# Side-chain requirements of a nanobody interface with ZapA

The site considered here on ZapA, a bacterial cell division protein, posed a problem of mixed chemistry. Its helix placed a largely nonpolar surface (Y26, M28, G29, A32, Y33) between charges of both signs (R24, E25, D35, R36), beside a mostly polar strand (Q8, V9, Q10). A binder had to cover the nonpolar surface while accommodating the polar groups around it.

Target sequence: MDPKNVVQVQIFGHSYTIRGEADREYIMGVAAYVDRKMQEITEKLPVASLSKVAILASLNIADELFKERAQREAQSHLLDSRAARLNEVLDQLFQEGPTR

Starting nanobody: QVQLVESGGGLVQPGGSLRLSCAASGFDISRNNMNWYRQVPGQGLEWVTSIFPNGYTEYADSVKGRFTVSRDNPKSTVSLQMNSLKPEDTGVYYCMALDYPPPFRKHWGQGTQVTVSS

Modelled complex:
């Protein structure tokens, strides 16, 4: 089965052909994101080996992923709480008992 | 406010050249993939070229060797040099900035008309 998209990208000085069903723009965005994360490591640790740069970038990306997941979960709970608070205020304005 | 404004379109004869410019305001493009798309009459939106933050470029096969994309991050501009233009290059050319970081939202300009005709 041939992939729908074949995209050429460059990450940390090396060119890659990426094949897949994801949109061209998404693939390019991910590649640029990884490249930037690796460059950020070398700005702080200019003598680090390529393998160390890759591992540290991977750890930073994983850390961002799990922090973002936790933030989304917290915001979902916050939105539910705000909706419940709004319903309480509306009930008080119309002098109704607590309702759902 | 994030805006992209294209300019430099016009009428040109086959074999001629045009240089398009895309000016960004309200943000710094230094971390964005910048892209050119075109809407050709009778066809859908077609990817033309992309330029990465690190300067890496890719081109659609139909324009490779004739078009050159470049960026000037301090001026927040992207340029598209179009040489050896053909009637099939006629269309509305759009600049698109892909957000950094995720979720990679797309910001589109309003487009500039390029017409290649005798």
């Amino acid at each position: 089965m041939d992939p729908k998209n074949v995209v050429q990208v460059q990450i940390f000085g090396h060119s890659y052909t990426i094949r897949g069903e994801a949109d061209r723009e998404y693939i390019m965005g991910v590649a640029a994101y990884v490249d930037r994360k690796m460059q950020e490591i070398t700005e702080k640790l200019p003598v680090a080996s390529l393998s160390k740069v890759a591992i540290l970038a991977s750890l930073n990306i994983a850390d961002e992923l799990f922090k973002e997941r936790a933030q989304r979960e917290a915001q979902s709970h916050l939105l539910d709480s705000r909706a419940a608070r709004l319903n309480e205020v509306l009930d008080q304005l119309f002098q109704e008992g607590p309702t759902r | 406010q994030v805006q992209l404004v294209e300019s430099g379109g016009g009428l040109v004869q086959p074999g001629g050249s045009l240089r398009l410019s895309c000016a960004a305001s309200g943000f710094d493009i230094s971390r964005n993939n910048m892209n050119w798309y075109r809407q050709v009459p009778g066809q859908g939106l077609e990817w033309v070229t992309s330029i990465f933050p690190n300067g890496y470029t890719e081109y659609a096969d139909s324009v490779k060797g004739r078009f050159t994309v470049s960026r000037d991050n301090p001026k927040s501009t992207v340029s598209l040099q179009m040489n050896s233009l053909k009637p099939e290059d006629t269309g509305v050319y759009y600049c698109m900035a892909l957000d950094y970081p995720p979720p990679f939202r797309k910001h589109w300009g309003q487009g500039t008309q390029v017409t290649v005709s005798s």

Residues were numbered sequentially along each chain, not by an antibody convention. All structures and binding outcomes were computed, not measured. Each mutant was built on and compared with the working design, the best obtained up to that point. Edits came in pairs, so their individual effects could only be inferred.

## 1. L98W and F104L

The CDR3 edits L98W and F104L greatly reduced predicted binding. Binder L98 had rested against target E25, and binder F104 against target Y26, G29 and V30. The mutant could not be placed reliably on ZapA. Tryptophan may have crowded the helix, or leucine may have fitted poorly in the space left by the ring.

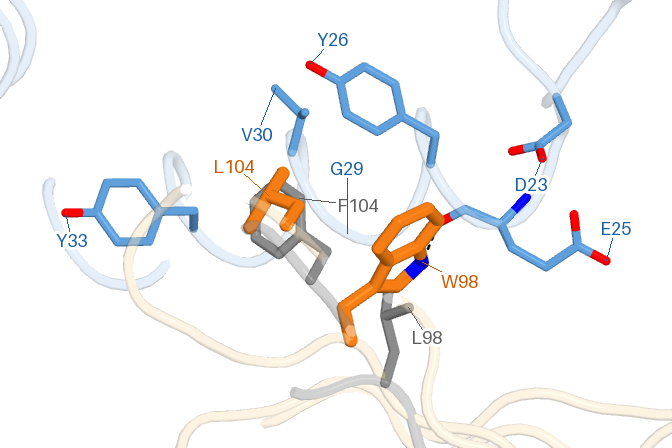
F104L and L98W near target E25, Y26, G29 and V30, with old side chains gray, new ones orange and target residues blue. Only one of the repeated predictions is pictured each time, with dashes for its possible hydrogen bonds; some don't hold up in repeat predictions, and the text doesn't count them.

## 2. Y56L and P101Y

With Y56L in CDR2 and P101Y in CDR3, predicted binding was sharply reduced. Binder Y56 had lain along target Q8, V9 and Q10, while binder P101 met target Y33. No dependable binding mode emerged. Leucine lacks a flat face to lay on the strand, and removing proline may have loosened the loop.

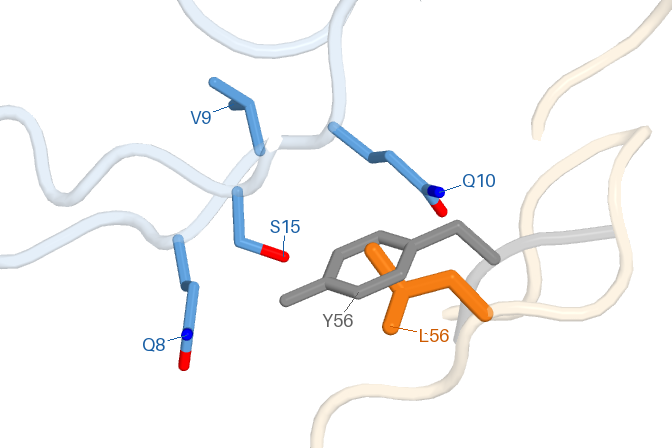
Y56L beside target Q8, V9, Q10 and S15.

## 3. M96N and F104N

Combining M96N and F104N in CDR3 reduced predicted binding severely. Binder M96 had only grazed target E25, whereas F104 had covered target Y26, G29 and V30. The modelled complex became uncertain. A small polar amide was plausibly a poor cover for that nonpolar patch, although M96N may also have contributed.

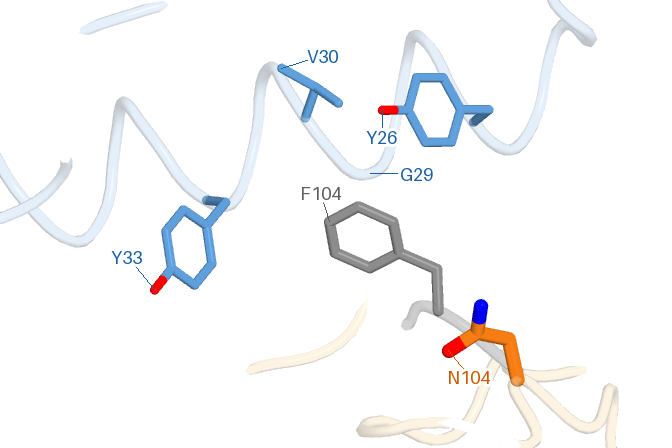
F104N overlaid on the working design's pose, near target Y26, G29, V30 and Y33.

## 4. R31K and E58D

R31K in CDR1 and E58D in CDR2 improved predicted binding. Binder R31 had stood near the like charge of target R36. Lysine kept that proximity but added close contact with R36, while the shorter D58 still met target Q8. The added contact may have helped, though neither edit was isolated. Both were carried forward.

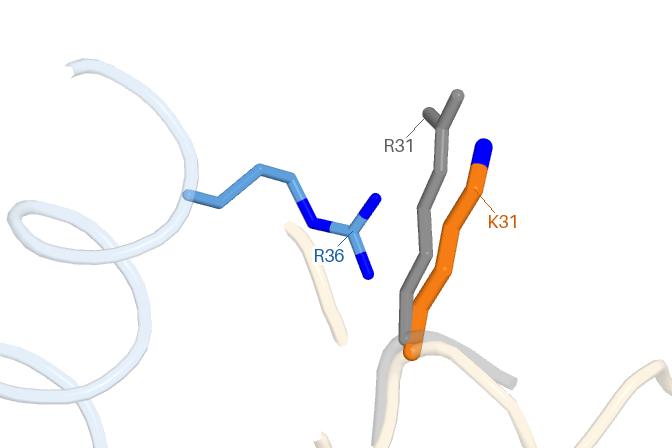
R31K beside target R36.

## 5. N32Y and Y56F

After N32Y in CDR1 and Y56F in CDR2, predicted binding was essentially unchanged. Binder position 32 made no consistent target contact with either side chain. F56 covered target Q8, V9 and Q10 as tyrosine had, suggesting that the hydroxyl was dispensable. The backbone of binder K31 gained a hydrogen bond to target R36, while binder S50 lost contact with target M28. The edits were not adopted.

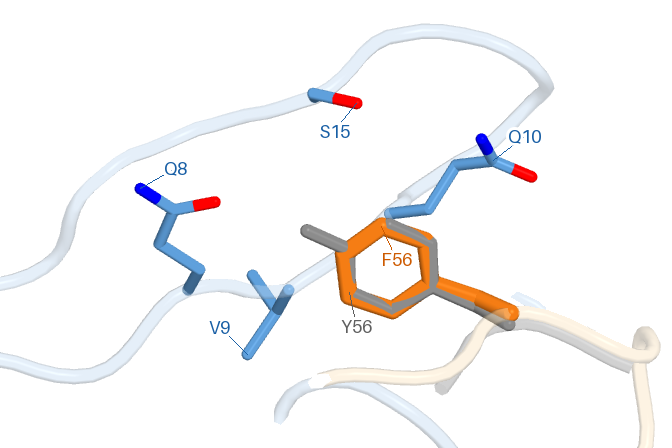
Y56F beside target Q8, V9, Q10 and S15.

## 6. L98E and Y100I

The CDR3 pair L98E and Y100I left predicted binding much reduced. Binder L98 had adjoined target E25, and binder Y100 had leaned on target Y33 and R36. The mutant found no convincing position on the target. Glutamate would have set one carboxylate beside another, and isoleucine removed a ring suited to both aromatic and arginine neighbours.

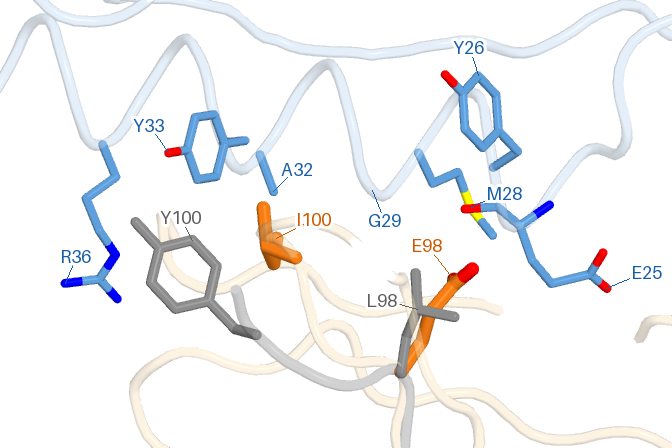
Y100I and L98E overlaid on the working design's pose, near target E25, Y33 and R36.

## 7. S30V and F52L

S30V in CDR1 with F52L in CDR2 reduced predicted binding markedly. Binder S30 had no regular target partner, but binder F52 had covered target V9 and M28, where strand and helix met. The mutant's placement was unreliable. Leucine, though hydrophobic, may have been too small to span this junction.

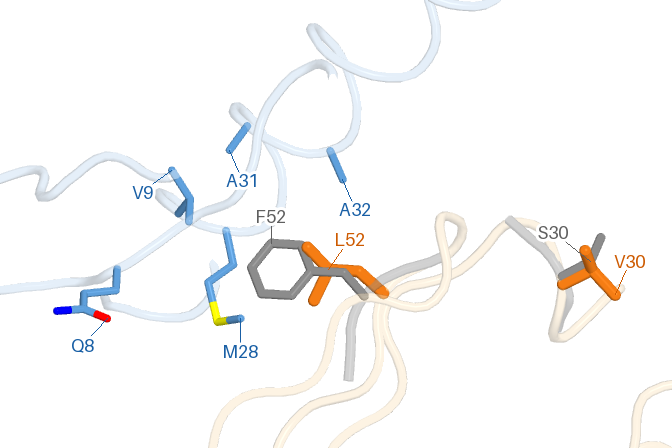
F52L and S30V, with target Q8, V9, M28, A31 and A32.

## 8. S30R and Y100K

When S30R in CDR1 accompanied Y100K in CDR3, predicted binding was greatly reduced. No trustworthy complex resulted. Binder S30 had made no lasting target contact, while Y100 had engaged target Y33 and R36. Lysine removed that ring and would have brought positive charge near R36, both plausible penalties.

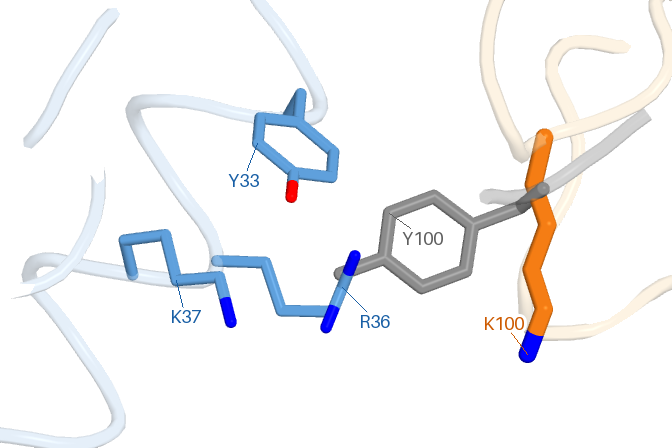
Y100K near target Y33, R36 and K37.

## 9. S30E and S50W

S30E in CDR1 and S50W in CDR2 produced a large reduction in predicted binding. Binder E30 gained only a glancing contact with target R36. Whereas binder S50 had met target M28, tryptophan reached V7 and R24 as well. However, binder N54 lost its hydrogen bond to the target Q10 backbone, D58 left target Q8, and K31 moved away from target R36. The bulky ring may have levered CDR2 off the strand.

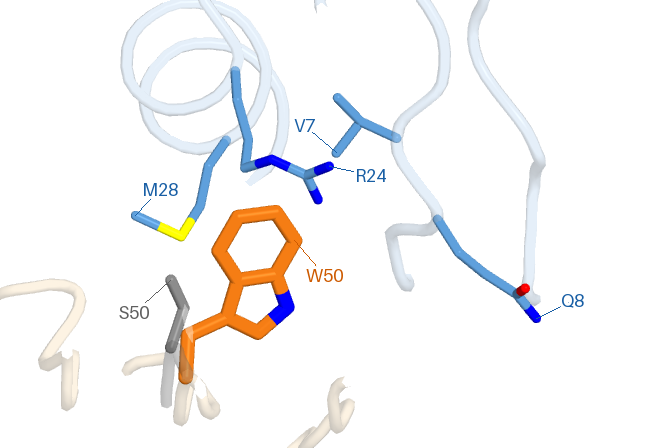
S50W among target V7, Q8, R24 and M28.

## 10. N33I and F104I

With N33I in CDR1 and F104I in CDR3, predicted binding was improved. Binder N33 had hydrogen-bonded to the backbone of target M28; isoleucine instead made nonpolar contact with M28 and A32. Binder I104 kept only target Y26 from the patch that phenylalanine had covered, but binder Y100 now reached target G29 and A32.

Close contacts from binder K31, Y37 and S50 to target R36, E25 and M28, respectively, were lost. Better coverage of the nonpolar middle of the helix may have outweighed these losses. Both edits entered the working design.

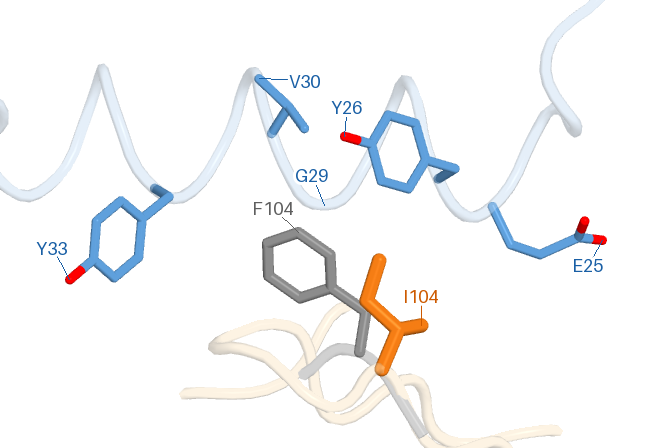
F104I near target E25, Y26, G29, V30 and Y33.

## 11. F52M and K106L

F52M in CDR2 and K106L in CDR3 reduced predicted binding steeply. Binder F52 had contacted target V9, M28 and A32, and binder K106 had formed a salt bridge with target E25. The mutant's orientation could not be established. Leucine could not preserve the charge pair, and flexible methionine may have been a poor substitute for a rigid ring.

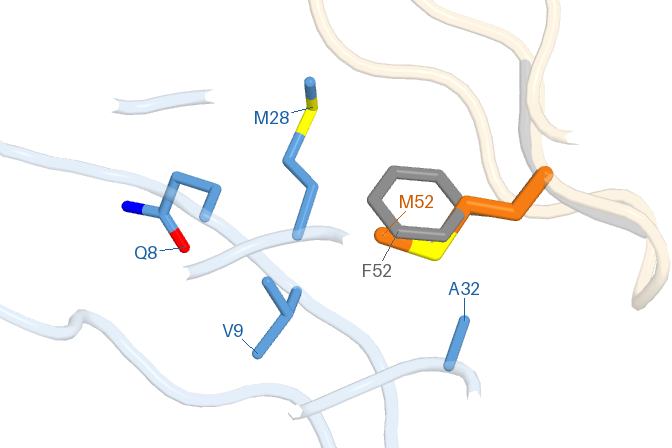
F52M overlaid on the working design's pose, near target Q8, V9, M28 and A32.

## 12. F52S and M96L

For F52S in CDR2 with M96L in CDR3, predicted binding was heavily reduced. No credible arrangement was obtained. Binder M96 had merely brushed target E25, so the likelier cause was serine's inability to cover target V9, M28 and A32. Leucine, methionine and serine at position 52 had now all accompanied large losses, though each with a second edit.

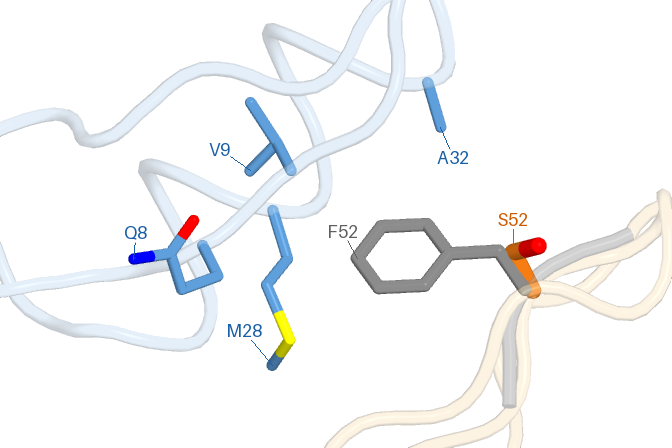
F52S near target Q8, V9, M28 and A32.

## 13. S50Y and M96K

S50Y in CDR2 and M96K in CDR3 greatly reduced predicted binding. Both binder positions had been in only marginal contact with the target. Y50 now pressed against target M28 and hydrogen-bonded to the Q8 backbone, and K96 formed a salt bridge with target E25, while binder K106 lost its close packing there. These mostly favorable contacts did not explain the result. Crowding at position 50, or competition between the lysines, remained possible.

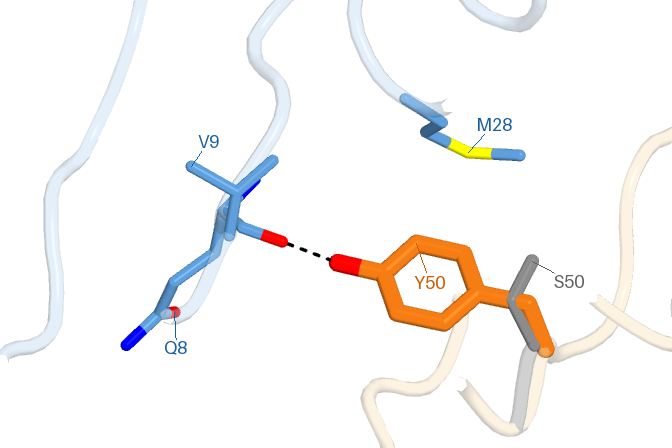
S50Y beside target Q8, V9 and M28.

## 14. N32Y and Y56F

Applied to the working design that now contained I33 and I104, N32Y and Y56F improved predicted binding. Binder Y32 again had no consistent target partner, and F56 retained tyrosine's contacts with target Q8, V9 and Q10. The contacts therefore did not account for the gain. The contrast with mutant 5 suggested a dependence on background, perhaps through the neighbouring I33. Both edits were kept.

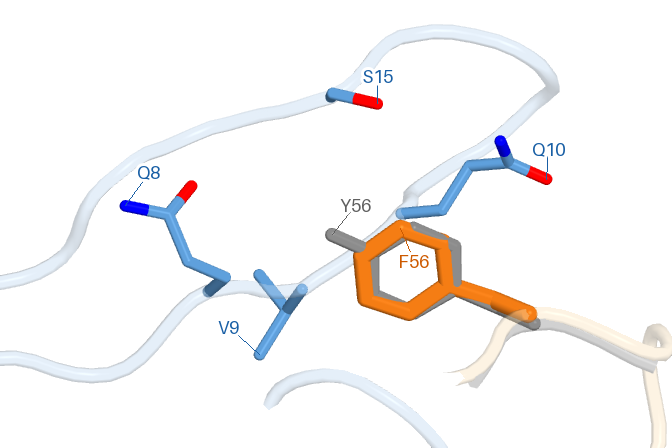
Y56F alongside target Q8, V9, Q10 and S15.

## 15. I33V and S50G

I33V in CDR1 and S50G in CDR2 left predicted binding about the same. Binder V33 only skimmed target M28 and A32, which isoleucine had contacted fully, and glycine gave up serine's slight contact with M28. Binder P101 also lost contact with target Y33. Smaller residues thus appeared tolerable at both positions, but the edits were not retained.

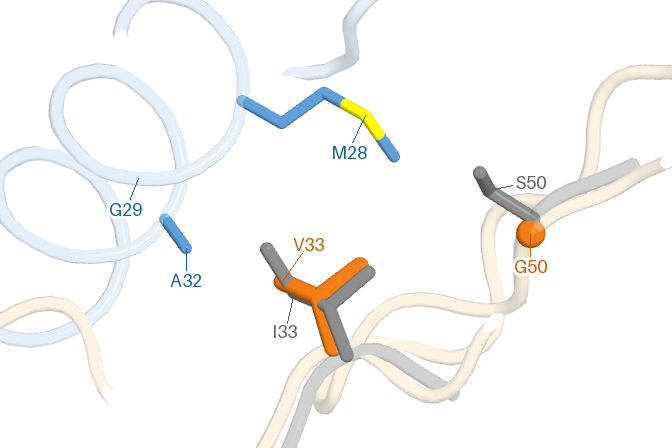
I33V and S50G near target M28, G29 and A32.

## 16. F52W and T57L

With the CDR2 edits F52W and T57L, predicted binding was effectively unchanged. Binder F52 had met target M28 and A32 in this background, and tryptophan extended to V9 and A31. Binder position 57 made no sustained target contact before or after. Binder P102 and I104 gained contacts with target Y33 and G29, respectively. A larger ring evidently fitted, but the additional contacts brought no net advantage, and the working design stood.

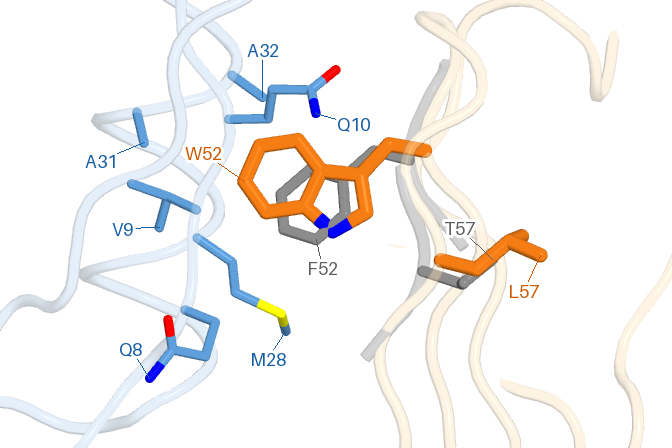
F52W and T57L, with target Q8, V9, Q10, M28, A31 and A32.

## What the predictions favored at this site

The best design was mutant 14, carrying R31K, N32Y, N33I, Y56F, E58D and F104I. Its predicted binding was greatly improved over the start, although its modelled interface was only moderately certain.

Final nanobody: QVQLVESGGGLVQPGGSLRLSCAASGFDISKYIMNWYRQVPGQGLEWVTSIFPNGFTDYADSVKGRFTVSRDNPKSTVSLQMNSLKPEDTGVYYCMALDYPPPIRKHWGQGTQVTVSS

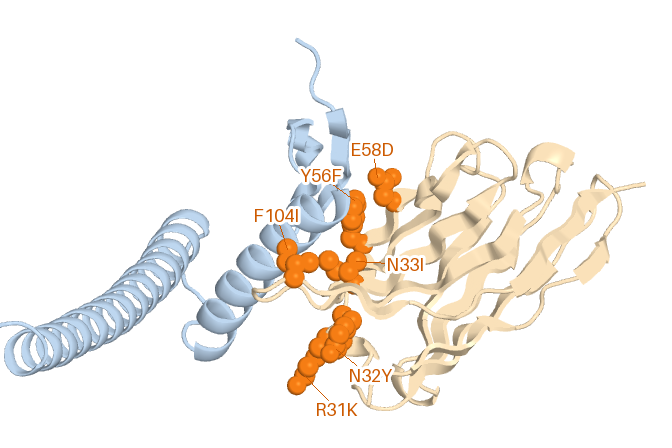
The final complex, with ZapA pale blue, the nanobody pale orange and side chains that differ from the start shown as orange spheres.

The predictions favored nonpolar coverage of the target helix. Binder I33 and an aromatic residue at 52 covered target M28 and A32, with valine tolerated at 33 and either phenylalanine or tryptophan at 52. In CDR3, L98 met target E25 and M28, Y100 covered G29, A32 and Y33, and P101 adjoined Y33. Position 104, against target Y26, accepted phenylalanine or isoleucine, although the mutant containing leucine fared poorly.

Along the target strand, the favored arrangement was an aromatic ring at binder 56, with D58 beside target Q8 and N54 hydrogen-bonded to the Q10 backbone and to helical D35. At the other end of the helical patch, target E25 paired with binder K106 and hydrogen-bonded to framework Y37, while framework W47 rested against target R24.

Subject to the pairing of edits, the predictions argued against large rings at binder 50, loss of the rings at 52, 56 or 100, tryptophan or an acid at 98, asparagine at 104, and removal of P101 or K106. Every mutant altered at 30 or 96 also fared badly, though always alongside another plausible cause. Added contacts alone were no assurance of improved predicted binding.